Designing a minibinder against a Bacteroides F5/8 type C domain-containing protein

The target was an F5/8 type C domain-containing protein from Bacteroides.

Target sequence: MRLKNIIWKTVVMSLMASPLCISCDDDDEVTVNSKFYLSTKVFPVDSYEASLSVILKDNSVVVNELQPNYRFVACATERLSKDVKITADSDDNLVSAYNKANDTEYNILPAENYSFTNKTVTIENGESVSGDSIKIELLNVGSLTTEGGYLLPVTISSIEGNNLDALSSNRGVVYVKIQNIHVNVESGQPAEGTLIADRSGWTVKVAPTTRGDAKNLIDGTNSDVARDGGAEYWLTVDIGKVQTLTGIRNKCYASSYSPTAVEVFTSSDGAKWKSIGAVTISRSGTQYIKFSKAVETRYLKYYVKQGPNTVSLTEFDLYAK

Starting binder sequence: MIDDPKFREQFKAYKAQIQQDFGPDTDSGEGDRFAFRLFLQLLLALDDNLTPEEREEIRQLLQ

Predicted complex (target, then binder):
């Protein structure tokens, strides 16, 4: 039996903000602990995650990670002496509190985008975990295009038939988090705008796993920067000033040495990078990435995600407005 | 299964979190058995990656 592999695969560590439980022997100020709470499948993680990509070209949604349903069990802090029925419900009011506590900007998940396929479970006499699960299905995820993603807080809304009058819970809230990465890149078409002609102010850096001078990418020659053996390949460009960019053109030594998938990043400081998406690209001696929305940036990173064992670029150009 | 160091580490961390959140005495023999039963029930209920053999082992431990 190899439970260790399953536990490792399903463990998602998250920091849960708990109410303080103050042990006050003299004044007994304690946070009231829940008799009843909700739990996810893994080692006190209070949330599940779904992942979507929004293709900015046409606002279409691609599913990266989505479960058929998201399940929670009701739990008690002790074994019960009678059956207790637990009902769960969503609470949109908790989204703003979550964002403040975690420095996030989740949107409220619209009611039309989910359904409780089961809201009510029973913890049976002599037990401390419900025999069935609260179940949530995400619906119509193609409409979930708003930047920041979405948060669905789920809490206990009623407790019936207990031998303990539970009032509040330390872990009474669990979440479904929906990430929606906005993909601002497409391949196969030259960007509108104009190639930046004067690259003399650029500073190009390349992955240490490559061969060739980084300046080969901007010197107008067929000299290259290449990788062998599937090694890591990236480059960064410091343009020297903020520009309004509309796309990328690269030249390869040959089409057989061209990348087949690329991720593009931007940065305001050359150190902290924000992805603007990844795209698959057909092999070609000259390749194009078009930005669906123009990007104002000084720094850009081009990261080869897939390609042949040898990847070789000979020129790197940016389109600007 | 229960002799696996990684399983034991995860259970120990789970006990610590339950004690932190709810204040039960999970170090007593009775408290330890309660937390262990709870941990196994959560795995059965919620972990879709368990093999049939692992599910049966857990069911036998819960009997």

All structures and outcomes described here are computational predictions, and none has been checked by experiment.

Round 1 made the substitutions Q20A/T51Y in the starting design, which served as the first reference. Neither Q20, in the binder's first helix, nor T51, in a loop, had a steady contact with the target. The variant ranked better and became the reference. The binder shifted on the target, but neither new residue found a steady partner, so the contacts did not explain the gain.

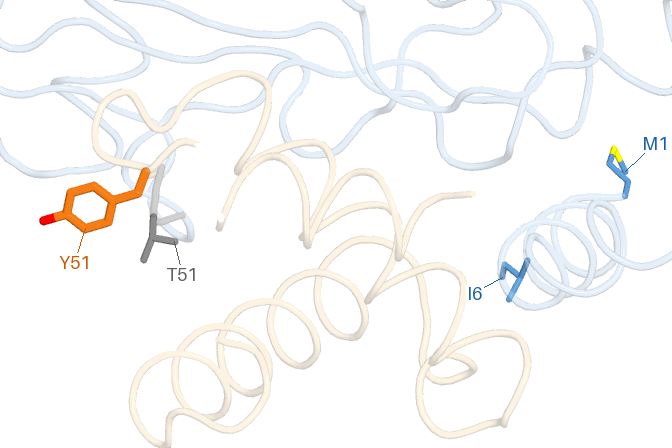
T51Y is shown with target M1 and I6, with the old side chain in gray, the new one in orange and target residues in blue. The close-ups each come from a single predicted structure, whose polar contacts are dashed; the description keeps to bonds found in a majority of the models.

Round 2 introduced L42K/A45N in the second helix. L42 had lightly touched target S39, V73, C75 and V129, and A45 had grazed target R71 and V73. Predicted affinity decreased sharply, and the pair was dropped. The binder could no longer be placed with confidence. A charged lysine may have suited this largely nonpolar patch poorly, although its effect was not separated from that of the asparagine.

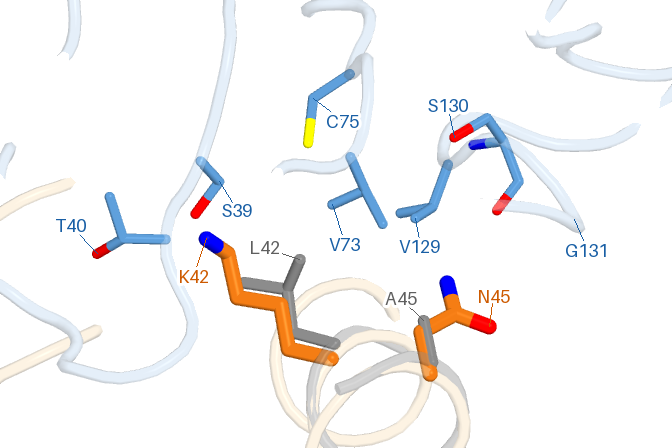
L42K/A45N is shown with target S39, V73, C75 and V129.

Round 3 tested Q17P/E30Y. Q17, in the first helix, had rested against target F43 and P44, while E30, in the second, had no consistent partner. The modelled interaction became much weaker, and the reference was kept. No reliable binding mode emerged. Proline lacks the backbone hydrogen bond donor that a helix needs, making it a plausible cause, but the tyrosine could also have contributed.

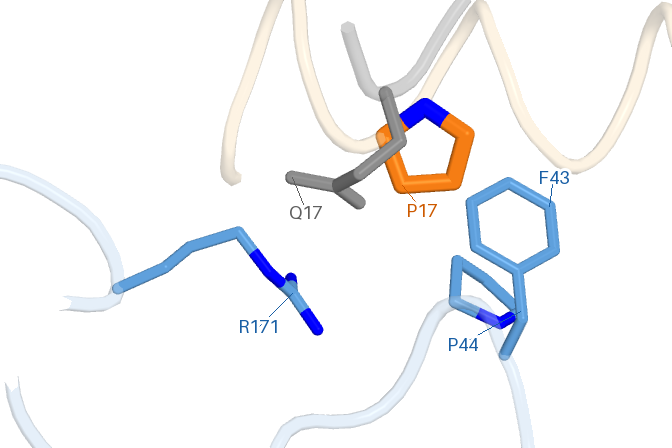
Q17P is shown with target F43, P44 and R171.

In round 4, R37E reversed a charge on the second helix. R37 had formed a salt bridge with target E127 while lying against the similarly charged target R79. The variant ranked far worse and was discarded. Its placement was uncertain, but glutamate presumably turned the attraction to target E127 into repulsion, outweighing any benefit near target R79.

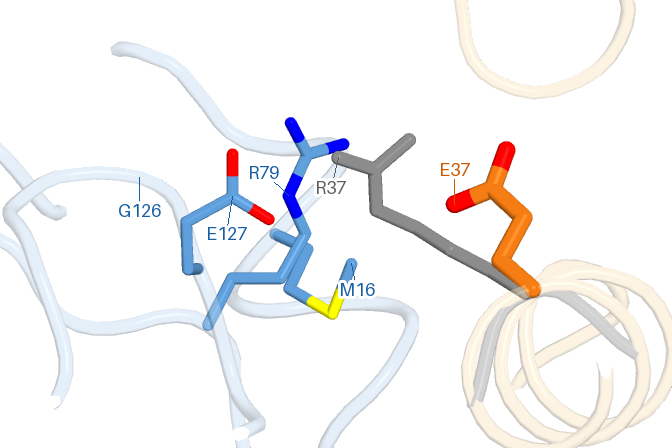
R37E is shown with target R79, G126 and E127.

Round 5 tried L46M, also on the second helix. L46 had packed against target T40, K41, R71 and V73, with a backbone hydrogen bond to that arginine. The substitution was predicted to be deleterious, and leucine stayed. The model gave no dependable arrangement of the complex. Methionine is also hydrophobic, but its longer, more flexible chain may have fitted the site less well than branched leucine.

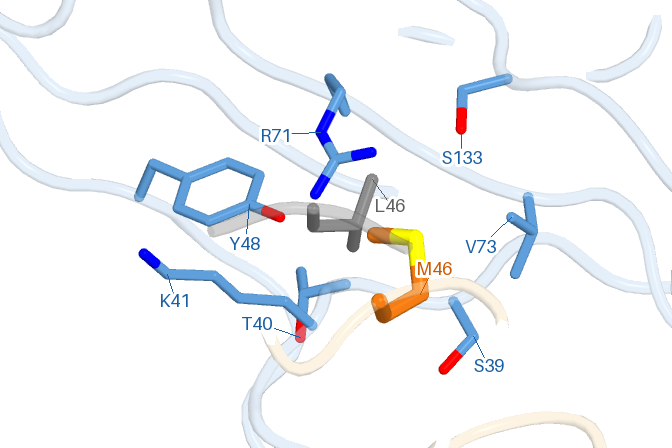
L46M is shown with target T40, K41, R71 and V73.

Round 6 combined two changes in the second helix, E30M/Q41G. E30 had made no lasting contact, whereas Q41 had hydrogen bonded to target E127 and leaned on target V129. The pair was predicted to destabilize the complex greatly and was not kept. The binding mode was unresolved. Glycine would remove the glutamine's side-chain contacts and loosen the helix, a likely explanation, though neither change was tested alone.

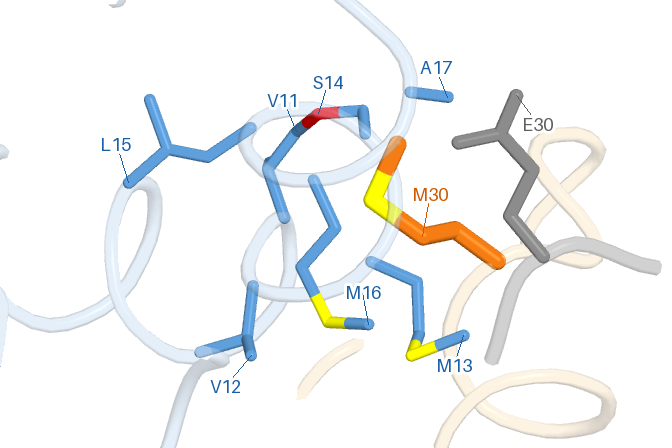
E30M is shown with the target segment from V11 to A17.

Round 7 made R33Y, at a second-helix position that had only brushed target M13. Predicted affinity decreased, so arginine was retained. The variant had no confident placement, and the loss of such a faint contact did not readily account for the result.

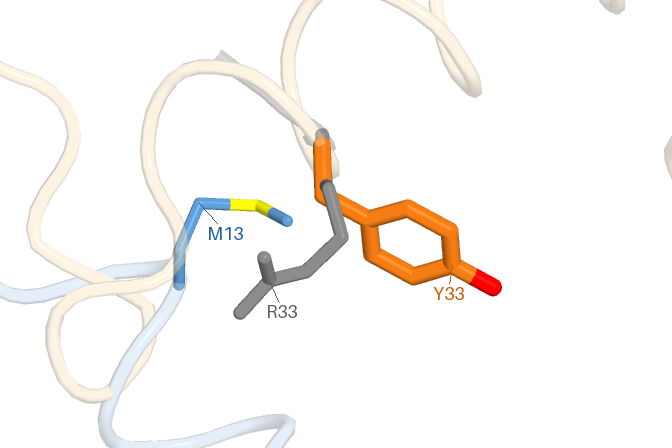
R33Y is shown with target M13.

In round 8, D21E lengthened an acidic side chain in the first helix. D21 had lain against target N170 and R171, with a backbone hydrogen bond to the former and a salt bridge to the latter. The modelled interaction got weaker, and the reference stood. The new geometry was uncertain. Because the charge was unchanged, the result suggested that the shorter reach of aspartate mattered.

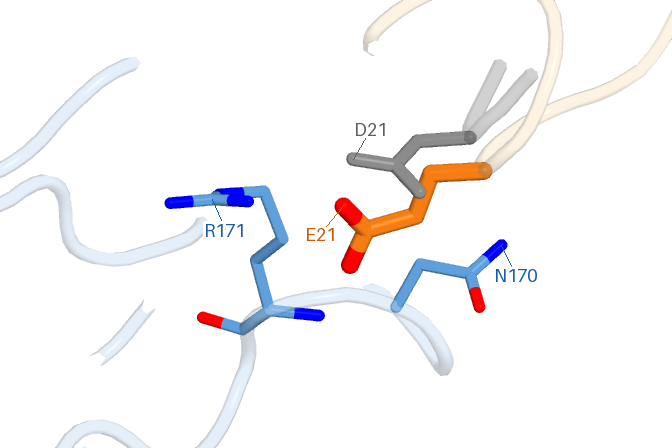
D21E is shown with target N170 and R171.

Round 9 returned, with L46Q, to the leucine lying on target T40, K41, R71 and V73. This variant ranked far worse and was set aside. It too could not be positioned reliably. Glutamine resembles methionine in length and flexibility but is polar, so the larger penalty suggested that the site favored hydrophobicity as well as a particular shape.

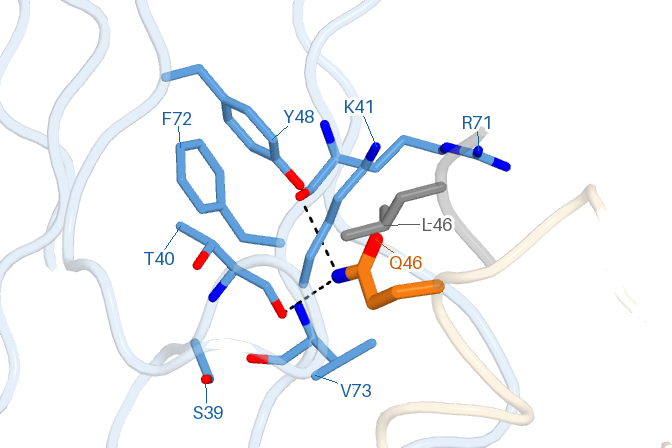
L46Q is shown with target T40, K41, R71 and V73.

Round 10 removed a hydroxyl group from the first helix through Y14F. The tyrosine had packed against target F43. Predicted affinity increased, and the variant became the reference. F14 touched both V42 and F43 of the target, probably because a fully nonpolar ring suited this hydrophobic pair. As the binder moved, its L46 gained a contact with target S39, while its D21, R37 and L38 lost their packing against target R171, R79 and V129, respectively.

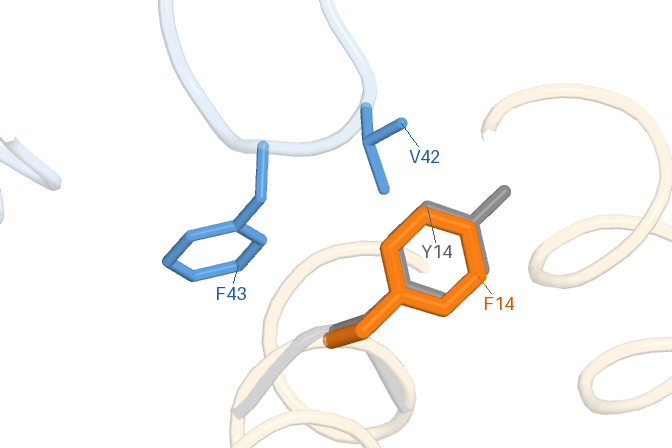
Y14F is shown with target V42 and F43.

Round 11 tested K6S/P24Q. Neither K6, in the first helix, nor P24, in the following loop, had engaged the target steadily. The pair was predicted to be strongly deleterious and was rejected. S6 still had no steady partner, and Q24 only grazed target T77. In the shifted complex, binder L46 lost its backbone hydrogen bond to target R71, and binder E54 lost contact with target L3. The penalty may therefore have been indirect, and it could not be assigned to either substitution.

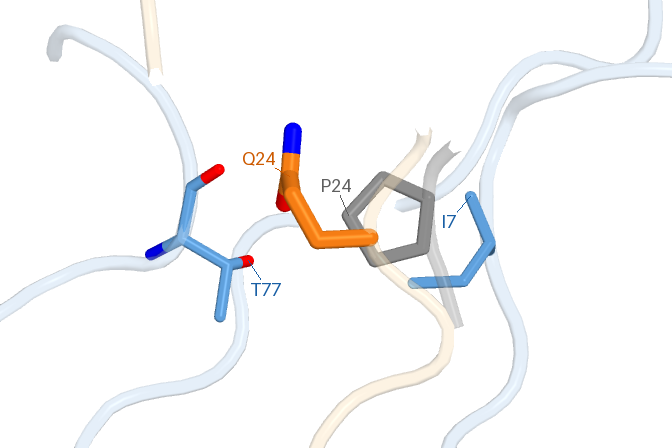
P24Q is shown with target I7 and T77.

Round 12 changed the same loop proline, which lacked a steady contact, with the single substitution P24E. The modelled interaction got stronger, making this the new reference. E24 only just reached target T77, but the binder settled differently, bringing its A13 against target F43 and its R37 back against target R79. The benefit may have come from this repositioning. It also suggested that losing the proline was not in itself the problem in the previous round.

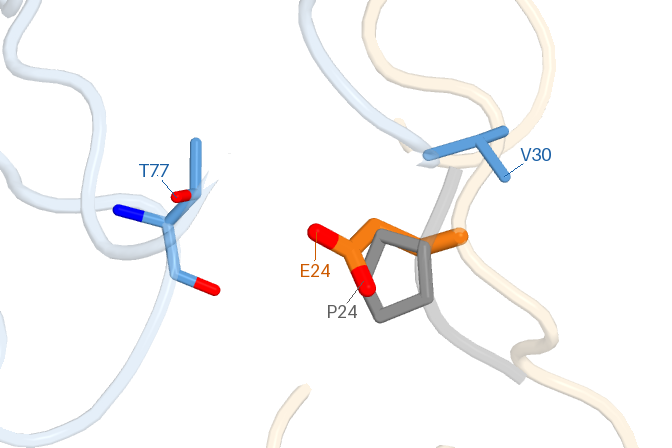
P24E is shown with target V30 and T77.

In round 13, L46F put an aromatic ring where leucine had been touching target S39, T40, K41 and V73. The variant ranked worse and was not carried forward. F46 kept those contacts and added target R71 and F72, but the binder shifted and its D48 lost a salt bridge to target R71. The ring may have been too bulky to fit without disturbing its neighbors. Together with the methionine and glutamine results, this pointed to a site best matched by leucine.

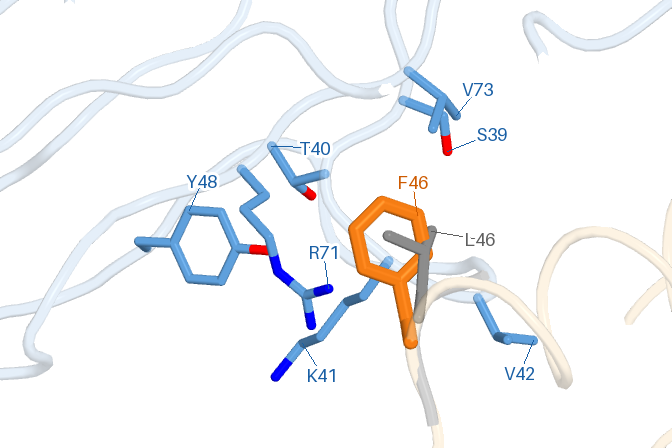
L46F is shown with target S39, T40, K41, R71 and V73.

Round 14 made F22I in the first helix, where the phenylalanine had nestled against target Y37, T77 and R171. Predicted affinity fell steeply, and F22 was kept. No trustworthy placement was obtained. Isoleucine probably could not reproduce the broad, flat surface that an aromatic ring offers to tyrosine and arginine side chains.

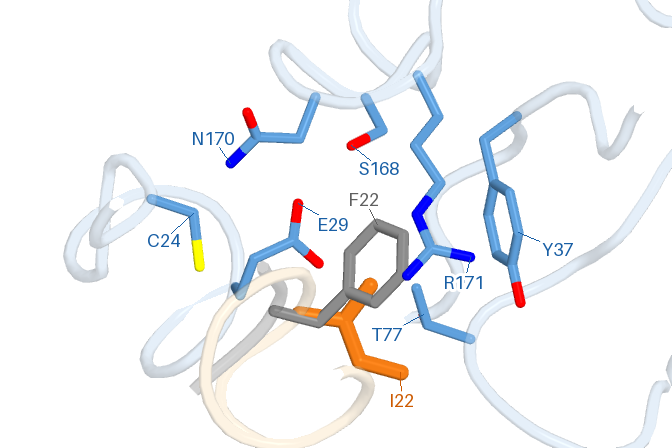
F22I is shown with target Y37, T77, N170 and R171.

Round 15 introduced E24I/L38Q. The loop residue E24 had grazed target T77, and L38, in the second helix, had made only slight contact with target Y37, S128 and V129. The pair was predicted to stabilize the complex, and the variant became the reference. I24 packed against target T77. Q38 hydrogen bonded to target Y37 and S128 and to the backbone of target A76, while resting on target V129. With a shift of the binder, its F22 also reached target N170 and its L42 reached target V129. The glutamine plausibly satisfied polar groups that leucine could not, although the gain belonged to the two substitutions together.

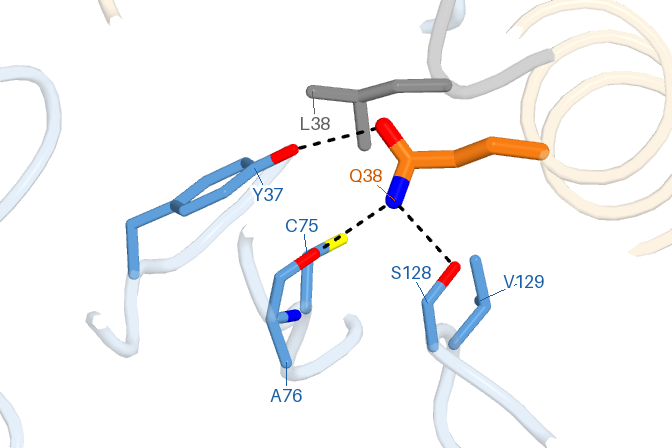
L38Q is shown with target Y37, A76, S128 and V129.

Round 16 tested F34V in the second helix. F34 had spanned target T77, E78, R79 and S128. The modelled interaction weakened, leaving the reference unchanged. Of these partners, V34 reached only target R79. The binder shifted and gained some packing through Q38 and L46, but Q38 lost its hydrogen bond to target Y37, and L42 came away from target V129. Valine was probably too small to cover this surface and hold the helix in the same position.

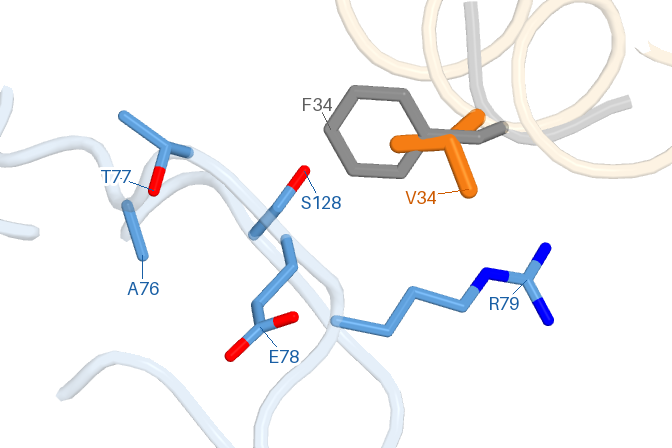
F34V is shown with target T77, E78, R79 and S128.

In round 17, A45F enlarged a second-helix residue that had lightly touched target R71 and V73. The substitution was predicted to be roughly neutral and was not adopted. In an adjusted binding position, F45 lay against target V129 and G131 and made a backbone hydrogen bond to target R71. There appeared to be room for a ring here, but the added contacts brought no clear advantage.

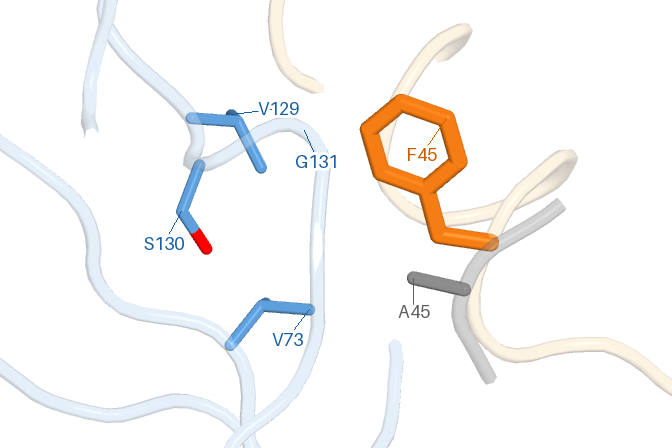
A45F is shown with target V73, V129, S130 and G131.

The best design was the reference established in round 15, which carried Y14F/Q20A/P24I/L38Q/T51Y relative to the start. It ranked far better than the starting design, and its interface was predicted with confidence.

Final binder sequence: MIDDPKFREQFKAFKAQIQADFGIDTDSGEGDRFAFRQFLQLLLALDDNLYPEEREEIRQLLQ

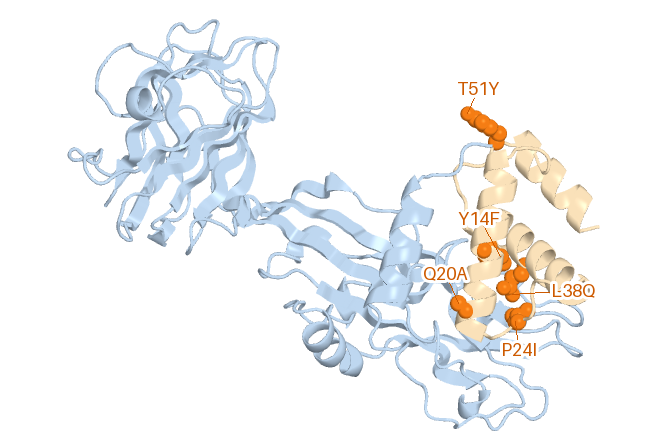
The whole final complex is shown with the target in pale blue, the binder in pale orange and the side chains that differ from the start as orange spheres.

Against this target, the predictions favored hydrophobic side chains of well-matched shape. These were phenylalanine at binder position 14 against target F43, phenylalanines at 22 and 34 against the surface around target T77, and leucine at 46 against target S39 to K41 and V73. Binder F39, L42 and L43 added packing around target V42, and I24 rested on target T77.

Among polar contacts, the predictions favored a short acid at binder position 21 for target R171 and an arginine at 37 for target E127. The best design also had Q41 hydrogen bonded to target E127, D48 paired with target R71, and Q38 linking target Y37, A76 and S128, although none of these was tested alone. The predictions disfavored shrinking the aromatics at binder positions 22 and 34, lengthening D21, reversing the charge at 37, placing tyrosine at 33, and making position 46 more flexible, polar or bulky. Pairs of substitutions that put proline or glycine into a contacting helix, or lysine at 42, also fared poorly. Extra contacts alone did not ensure higher predicted affinity.